Scientist: The starting design is an antibody Fv directed at a SnoaL-like protein.

Target sequence: MSRNRETPLDKLLSAVQAGSVEGALAYLAPDARVRGSSEKQDTERPLAAFLRELIAGNPALVVRIRRSFRGGTRGVAQVTLDGLQSLPGSDAANVAGMWIDQAWVAVDRDGRIETLELHWCREQWARRREVHVHGPAAEAA

Starting design: VH: EVQLVQSGAEVKKPGSSVKVSCKASGYSLDKSVVHWVRQAPGQSLEWIGYIFPVHDKKDYNQKFKNRATLTVDNPTNTAYMELSSLRSEDTAFYYCVNQRGALLYWGQGTLVTVSS VL: DIQLTQSPSTLSASVGDRVTITCRASESISEDGVNYLTWFQQKPGKAPKLLMYAASKLMSGVPSRFSGSGSGTEFTLTISSLQPDDFATYYCQQSLEKPYSFGQGTKVEVK

How does it sit on the target?

Colleague: All structures and binding outcomes here are computed, not measured. Numbering is sequential along each chain and follows no antibody scheme. The heavy-chain CDR-H2 loop lies against target Lys11, Ala15, Ala18 and Tyr27, while CDR-H3 hydrogen-bonds to the target backbone at Ala18, Gly19 and Pro59. The light-chain CDR-L1 loop gathers around target Arg52. Target Glu22 makes a hydrogen bond with heavy-chain Tyr50 and a salt bridge with light-chain Lys98. This design is our first reference.

Scientist: How would you tag heavy-chain Val54 to Arg: better, worse or a tie?

Colleague: Worse, by a large predicted margin. This CDR-H2 valine rests against target Arg3, and with arginine the binder has no reliable placement. Repulsion between the positive side chains is a plausible cause. Valine stays.

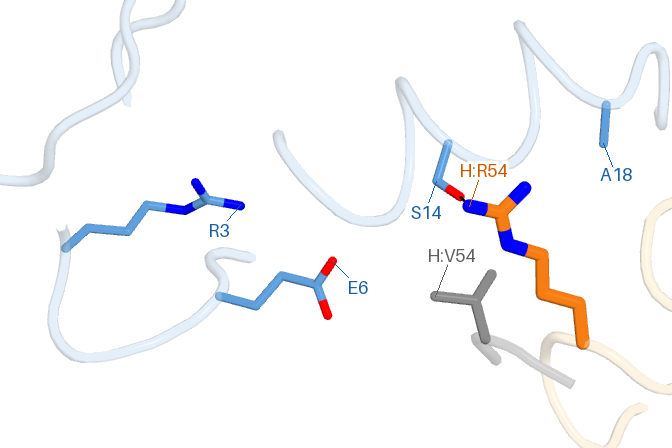
Heavy-chain Val54 to Arg, with the old side chain gray, the new one orange, and target Arg3, Glu6, Ser14 and Ala18 blue. Throughout, dashed lines are the polar contacts of just the one model drawn; some don't hold up in repeat predictions, and the text doesn't count them.

Scientist: True or false: heavy-chain Gly101 to Val would boost affinity.

Colleague: True, predicted affinity goes up. Glycine, in CDR-H3, offers only a backbone hydrogen bond to target Ala18. Valine keeps it, adds another to Gln17, and nestles among target Gln17, Gly19, Ile55, Pro59 and Leu61. It seems to fill a partly hydrophobic hollow that glycine leaves empty. This variant becomes the reference.

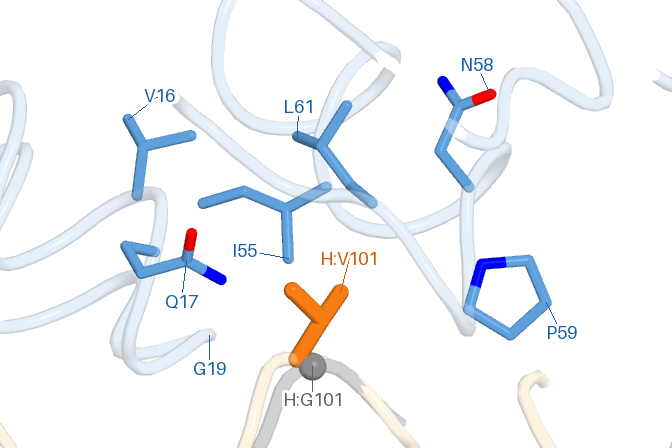
Heavy-chain Gly101 to Val, with target residues including Gln17, Gly19, Ile55, Pro59 and Leu61.

Scientist: What would you expect light-chain Asp32 to Tyr to do to binding, if anything?

Colleague: I would expect much weaker binding. This CDR-L1 aspartate forms a salt bridge with target Arg52, which a bulky, neutral tyrosine cannot replace. That loss is the likely problem, though the variant's position is too uncertain to read contacts from. We keep aspartate.

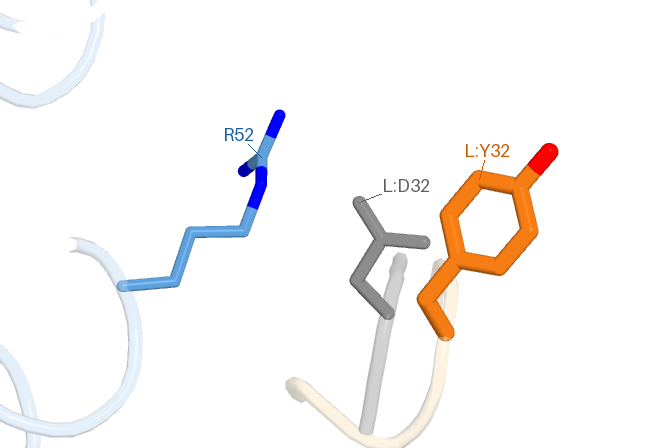
Light-chain Asp32 to Tyr, laid onto the reference pose beside target Arg52.

Scientist: Better, worse or a tie for heavy-chain Ala102 to Gln?

Colleague: Better, in the prediction. Both residues touch target Pro59 and share a backbone hydrogen bond with it, but glutamine also reaches from CDR-H3 to bond with the backbone of target Ile55. Elsewhere, heavy-chain His55 gains a hydrogen bond to target Ser14. The added bonds probably account for the gain, and Gln102 joins Val101 in the reference heavy chain.

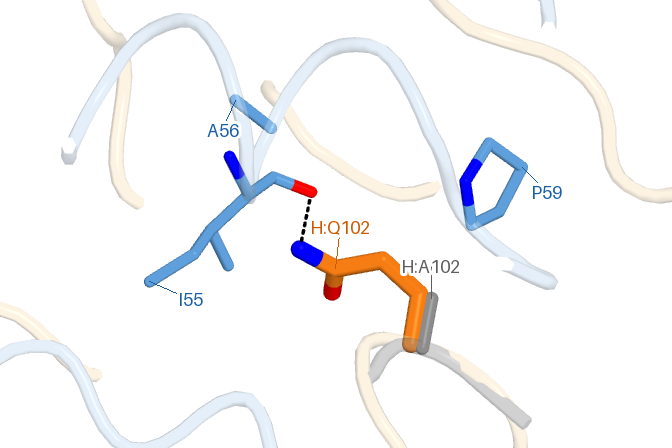
Heavy-chain Ala102 to Gln, with target Ile55, Ala56 and Pro59.

Scientist: True or false: light-chain Glu31 to Lys would raise affinity.

Colleague: True, modelled affinity rises. This CDR-L1 glutamate has a salt bridge to target Arg52 in the starting design, but in the current reference it merely lies against that residue, as lysine also does. The contacts do not explain why a positive charge does better beside an arginine. Lysine is carried into the reference.

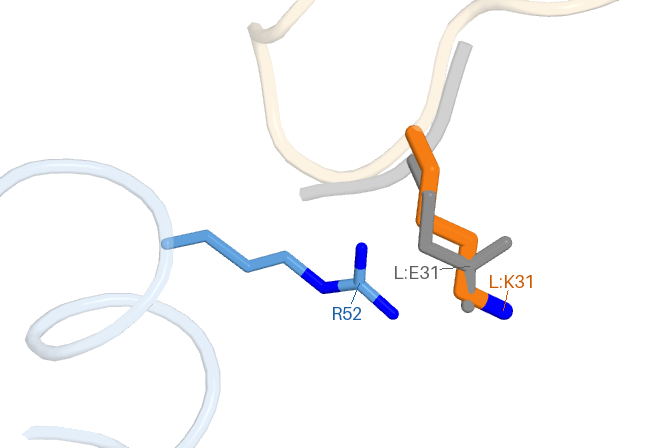
Light-chain Glu31 to Lys, with target Arg52.

Scientist: With that lysine next door, what would you expect from light-chain Asp32 to Tyr?

Colleague: Much weaker predicted binding, again. Aspartate here both presses against target Arg52 and pairs with its charge, whereas the tyrosine variant finds no dependable binding arrangement. The same result in both backgrounds suggests that this charge pair matters, so aspartate remains.

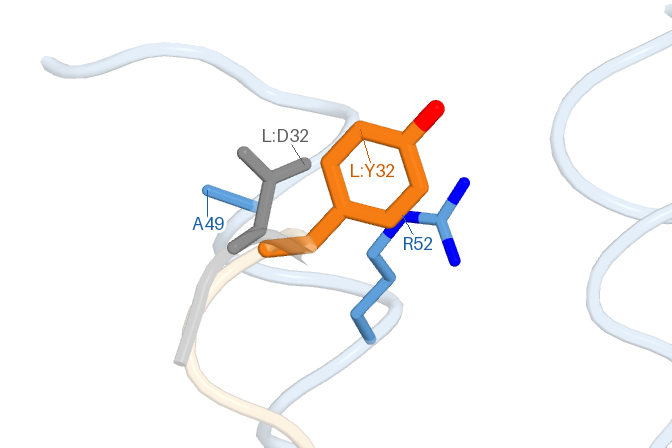
Light-chain Asp32 to Tyr, overlaid on the reference pose with target Ala49 and Arg52.

Scientist: Which tag fits light-chain Leu96 to Tyr: better, worse or tie?

Colleague: Worse, as computed. The CDR-L3 leucine only grazes target Arg52, and tyrosine makes no lasting contact with the target. Heavy-chain Val101 and Leu103 gain contacts with target Gln17 and Pro59, respectively, so the contacts give no clear reason for the decline. The reference keeps leucine.

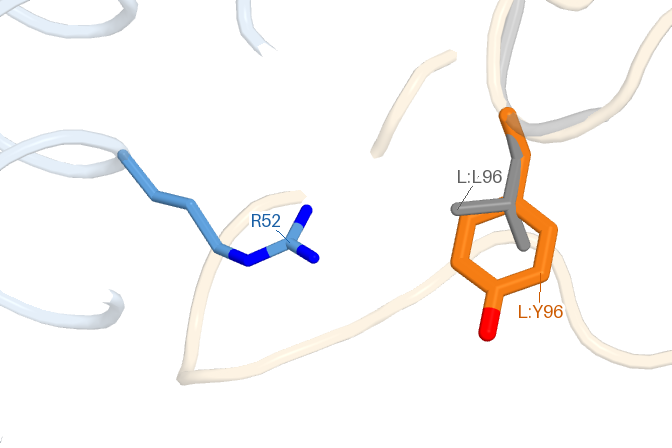
Light-chain Leu96 to Tyr, with target Arg52.

Scientist: True or false: heavy-chain Phe52 to Pro would improve affinity.

Colleague: False; predicted affinity falls sharply. The phenylalanine ring in CDR-H2 covers target Ala15, Ala18 and Ser20, small residues that let a flat ring come close. With proline, no trustworthy complex emerges. Proline removes that cover and may also distort the loop, so phenylalanine stays.

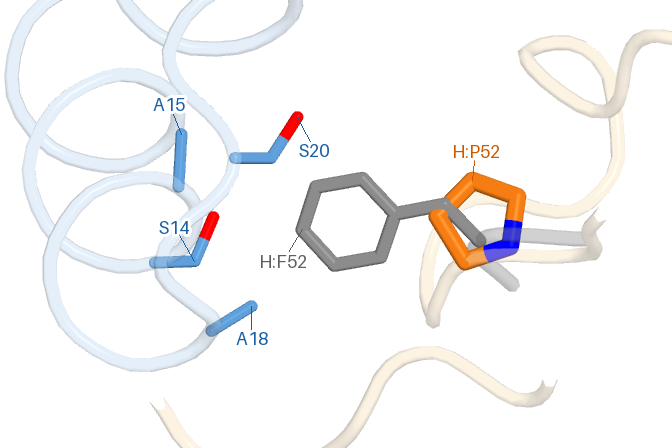
Heavy-chain Phe52 to Pro, laid onto the reference pose with target Ser14, Ala15, Ala18 and Ser20.

Scientist: What would light-chain Lys31 to Tyr do to the strength of binding?

Colleague: It is predicted to weaken it greatly. Tyrosine leans on target Arg52 as lysine does, but neighbouring light-chain Asp32 loses its close packing there. Heavy-chain Val54 and His55 also lose hydrogen bonds to target Lys11 and Ser14, respectively. The ring may shift the whole binder, at a cost that a new salt bridge from heavy-chain Lys57 to target Glu22 apparently cannot repay. We retain lysine.

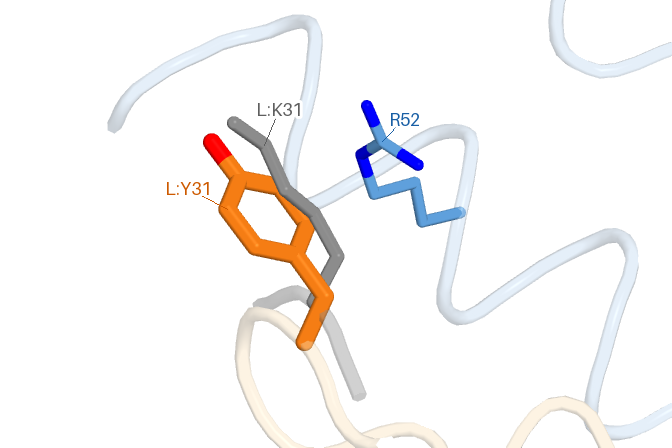
Light-chain Lys31 to Tyr, with target Arg52.

Scientist: Tag heavy-chain Val101 to Met as better, worse or a tie.

Colleague: Roughly a tie in predicted binding. Methionine keeps the backbone bond to target Ala18 and the contacts with Ile55, Pro59 and Leu61. It gives up the bond to target Gln17 and trades Gly19 for Asn58, while heavy-chain His55 picks up target Ala15. Gains and losses seem to cancel, suggesting that the hollow accepts either hydrophobic shape. Valine remains in the reference.

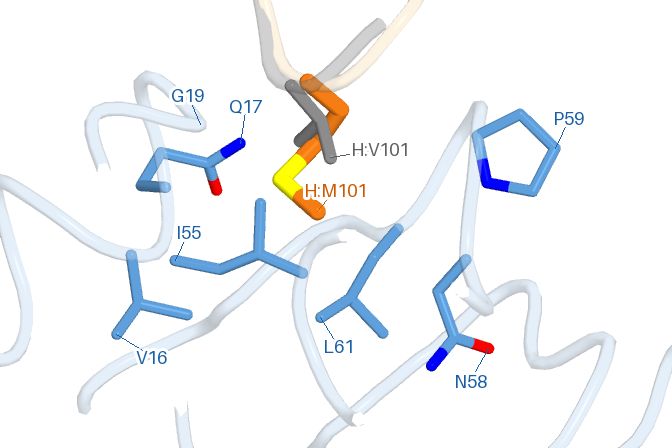
Heavy-chain Val101 to Met, with target residues including Gln17, Ile55, Asn58, Pro59 and Leu61.

Scientist: True or false: heavy-chain His55 to Trp would increase affinity.

Colleague: False; computed affinity drops steeply. This CDR-H2 histidine fits against target Lys11, Gly23 and Tyr27, and hydrogen-bonds to Ser14 and the Lys11 backbone. The tryptophan variant cannot be placed with any certainty. Its larger ring probably neither fits that space nor reproduces those bonds, and histidine is kept.

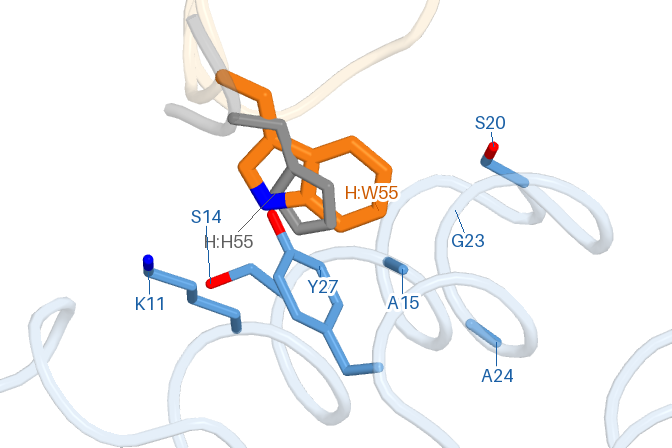
Heavy-chain His55 to Trp, overlaid on the reference pose with target residues including Lys11, Ser14, Gly23 and Tyr27.

Scientist: What effect, if any, would you expect from heavy-chain Ser32 to Tyr?

Colleague: A large loss of predicted binding strength. The CDR-H1 serine just brushes target Ala18, while tyrosine lies against both Gln17 and Ala18. The extra contact does not explain the loss, although crowding where CDR-H3 bonds to the target is one possibility. Serine stays.

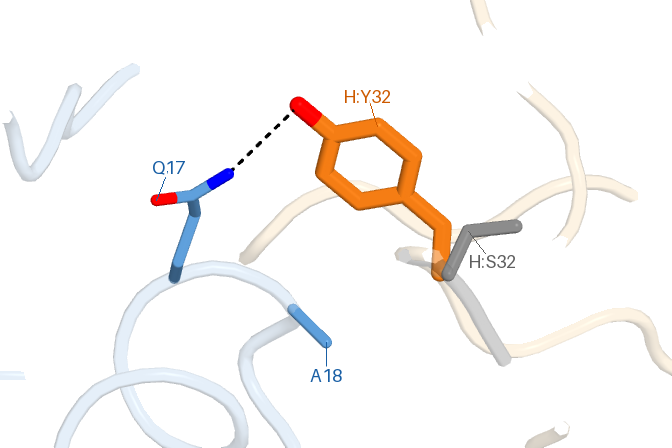
Heavy-chain Ser32 to Tyr, with target Gln17 and Ala18.

Scientist: Is heavy-chain Leu103 to Trp better, worse or a tie?

Colleague: Worse, as modelled. Leucine sits against target Ala60, but tryptophan finds no stable partner on the target. Heavy-chain Val101 also loses target Leu61, and heavy-chain Gln102 loses its hydrogen bonds to target Ile55 and Pro59. The bulk seems to pry CDR-H3 away, so the reference keeps leucine.

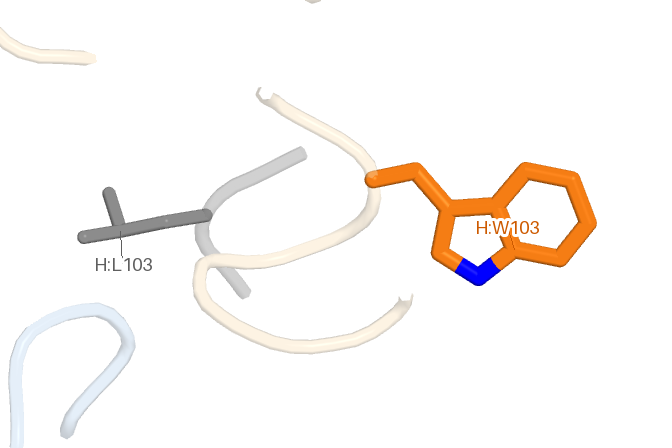
Heavy-chain Leu103 to Trp, with the reference binder laid onto the new pose and no target residue near enough to draw.

Scientist: True or false: light-chain Tyr36 to Phe would boost affinity.

Colleague: False; predicted affinity is far lower. This CDR-L1 tyrosine hydrogen-bonds to target Arg52, and phenylalanine, lacking the hydroxyl, holds no consistent target contact. Light-chain Val34 also loses touch with that arginine, light-chain Lys31 now has its positive charge near it, and heavy-chain His55 loses its bond to target Ser14. The hydroxyl probably helps position the arginine within the loop. Tyrosine is retained.

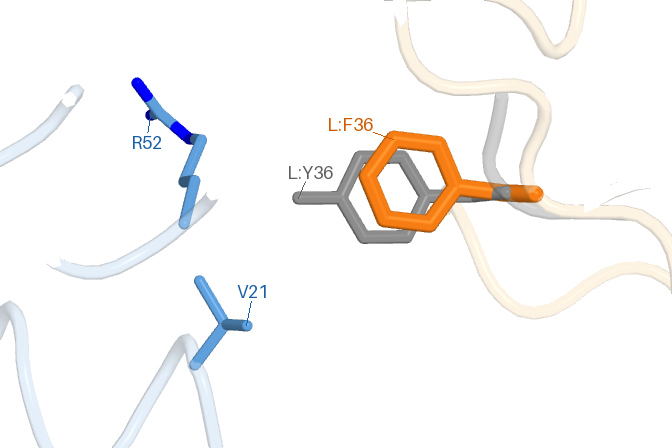
Light-chain Tyr36 to Phe, with target Val21 and Arg52.

Scientist: Which design comes out best overall?

Colleague: The one combining heavy-chain Gly101 to Val, heavy-chain Ala102 to Gln and light-chain Glu31 to Lys. It is predicted to bind far better than the starting design, and its interface is modelled with confidence.

Final design: VH: EVQLVQSGAEVKKPGSSVKVSCKASGYSLDKSVVHWVRQAPGQSLEWIGYIFPVHDKKDYNQKFKNRATLTVDNPTNTAYMELSSLRSEDTAFYYCVNQRVQLLYWGQGTLVTVSS VL: DIQLTQSPSTLSASVGDRVTITCRASESISKDGVNYLTWFQQKPGKAPKLLMYAASKLMSGVPSRFSGSGSGTEFTLTISSLQPDDFATYYCQQSLEKPYSFGQGTKVEVK

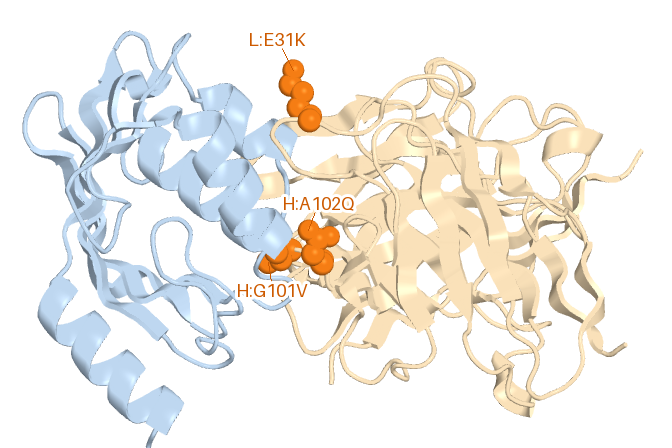
The whole final complex, with the target pale blue, the binder pale orange and the side chains that differ from the start as orange spheres.

Scientist: What does this target want from a binder?

Colleague: The predictions favor a hydrophobic side chain at heavy-chain position 101, valine or methionine, against target Ile55, Pro59 and Leu61. Beside it, they favor heavy-chain Gln102 to bond with the target backbone and heavy-chain Leu103 to cover target Ala60. In CDR-H2, they favor the flat ring of heavy-chain Phe52 and the compact, hydrogen-bonding ring of His55. Target Arg52 is best served by the negative charge of light-chain Asp32 and the hydroxyl of light-chain Tyr36, with lysine preferred at light-chain position 31 for unclear reasons. Heavy-chain Tyr50 and light-chain Lys98 hold target Glu22, though no variant tests them.

The predictions argue against arginine at heavy-chain position 54, proline at heavy-chain position 52 and removing the polar partners of target Arg52. They also disfavor bigger aromatic rings wherever those are tried: heavy-chain positions 32, 55 and 103, and light-chain positions 31, 32 and 96.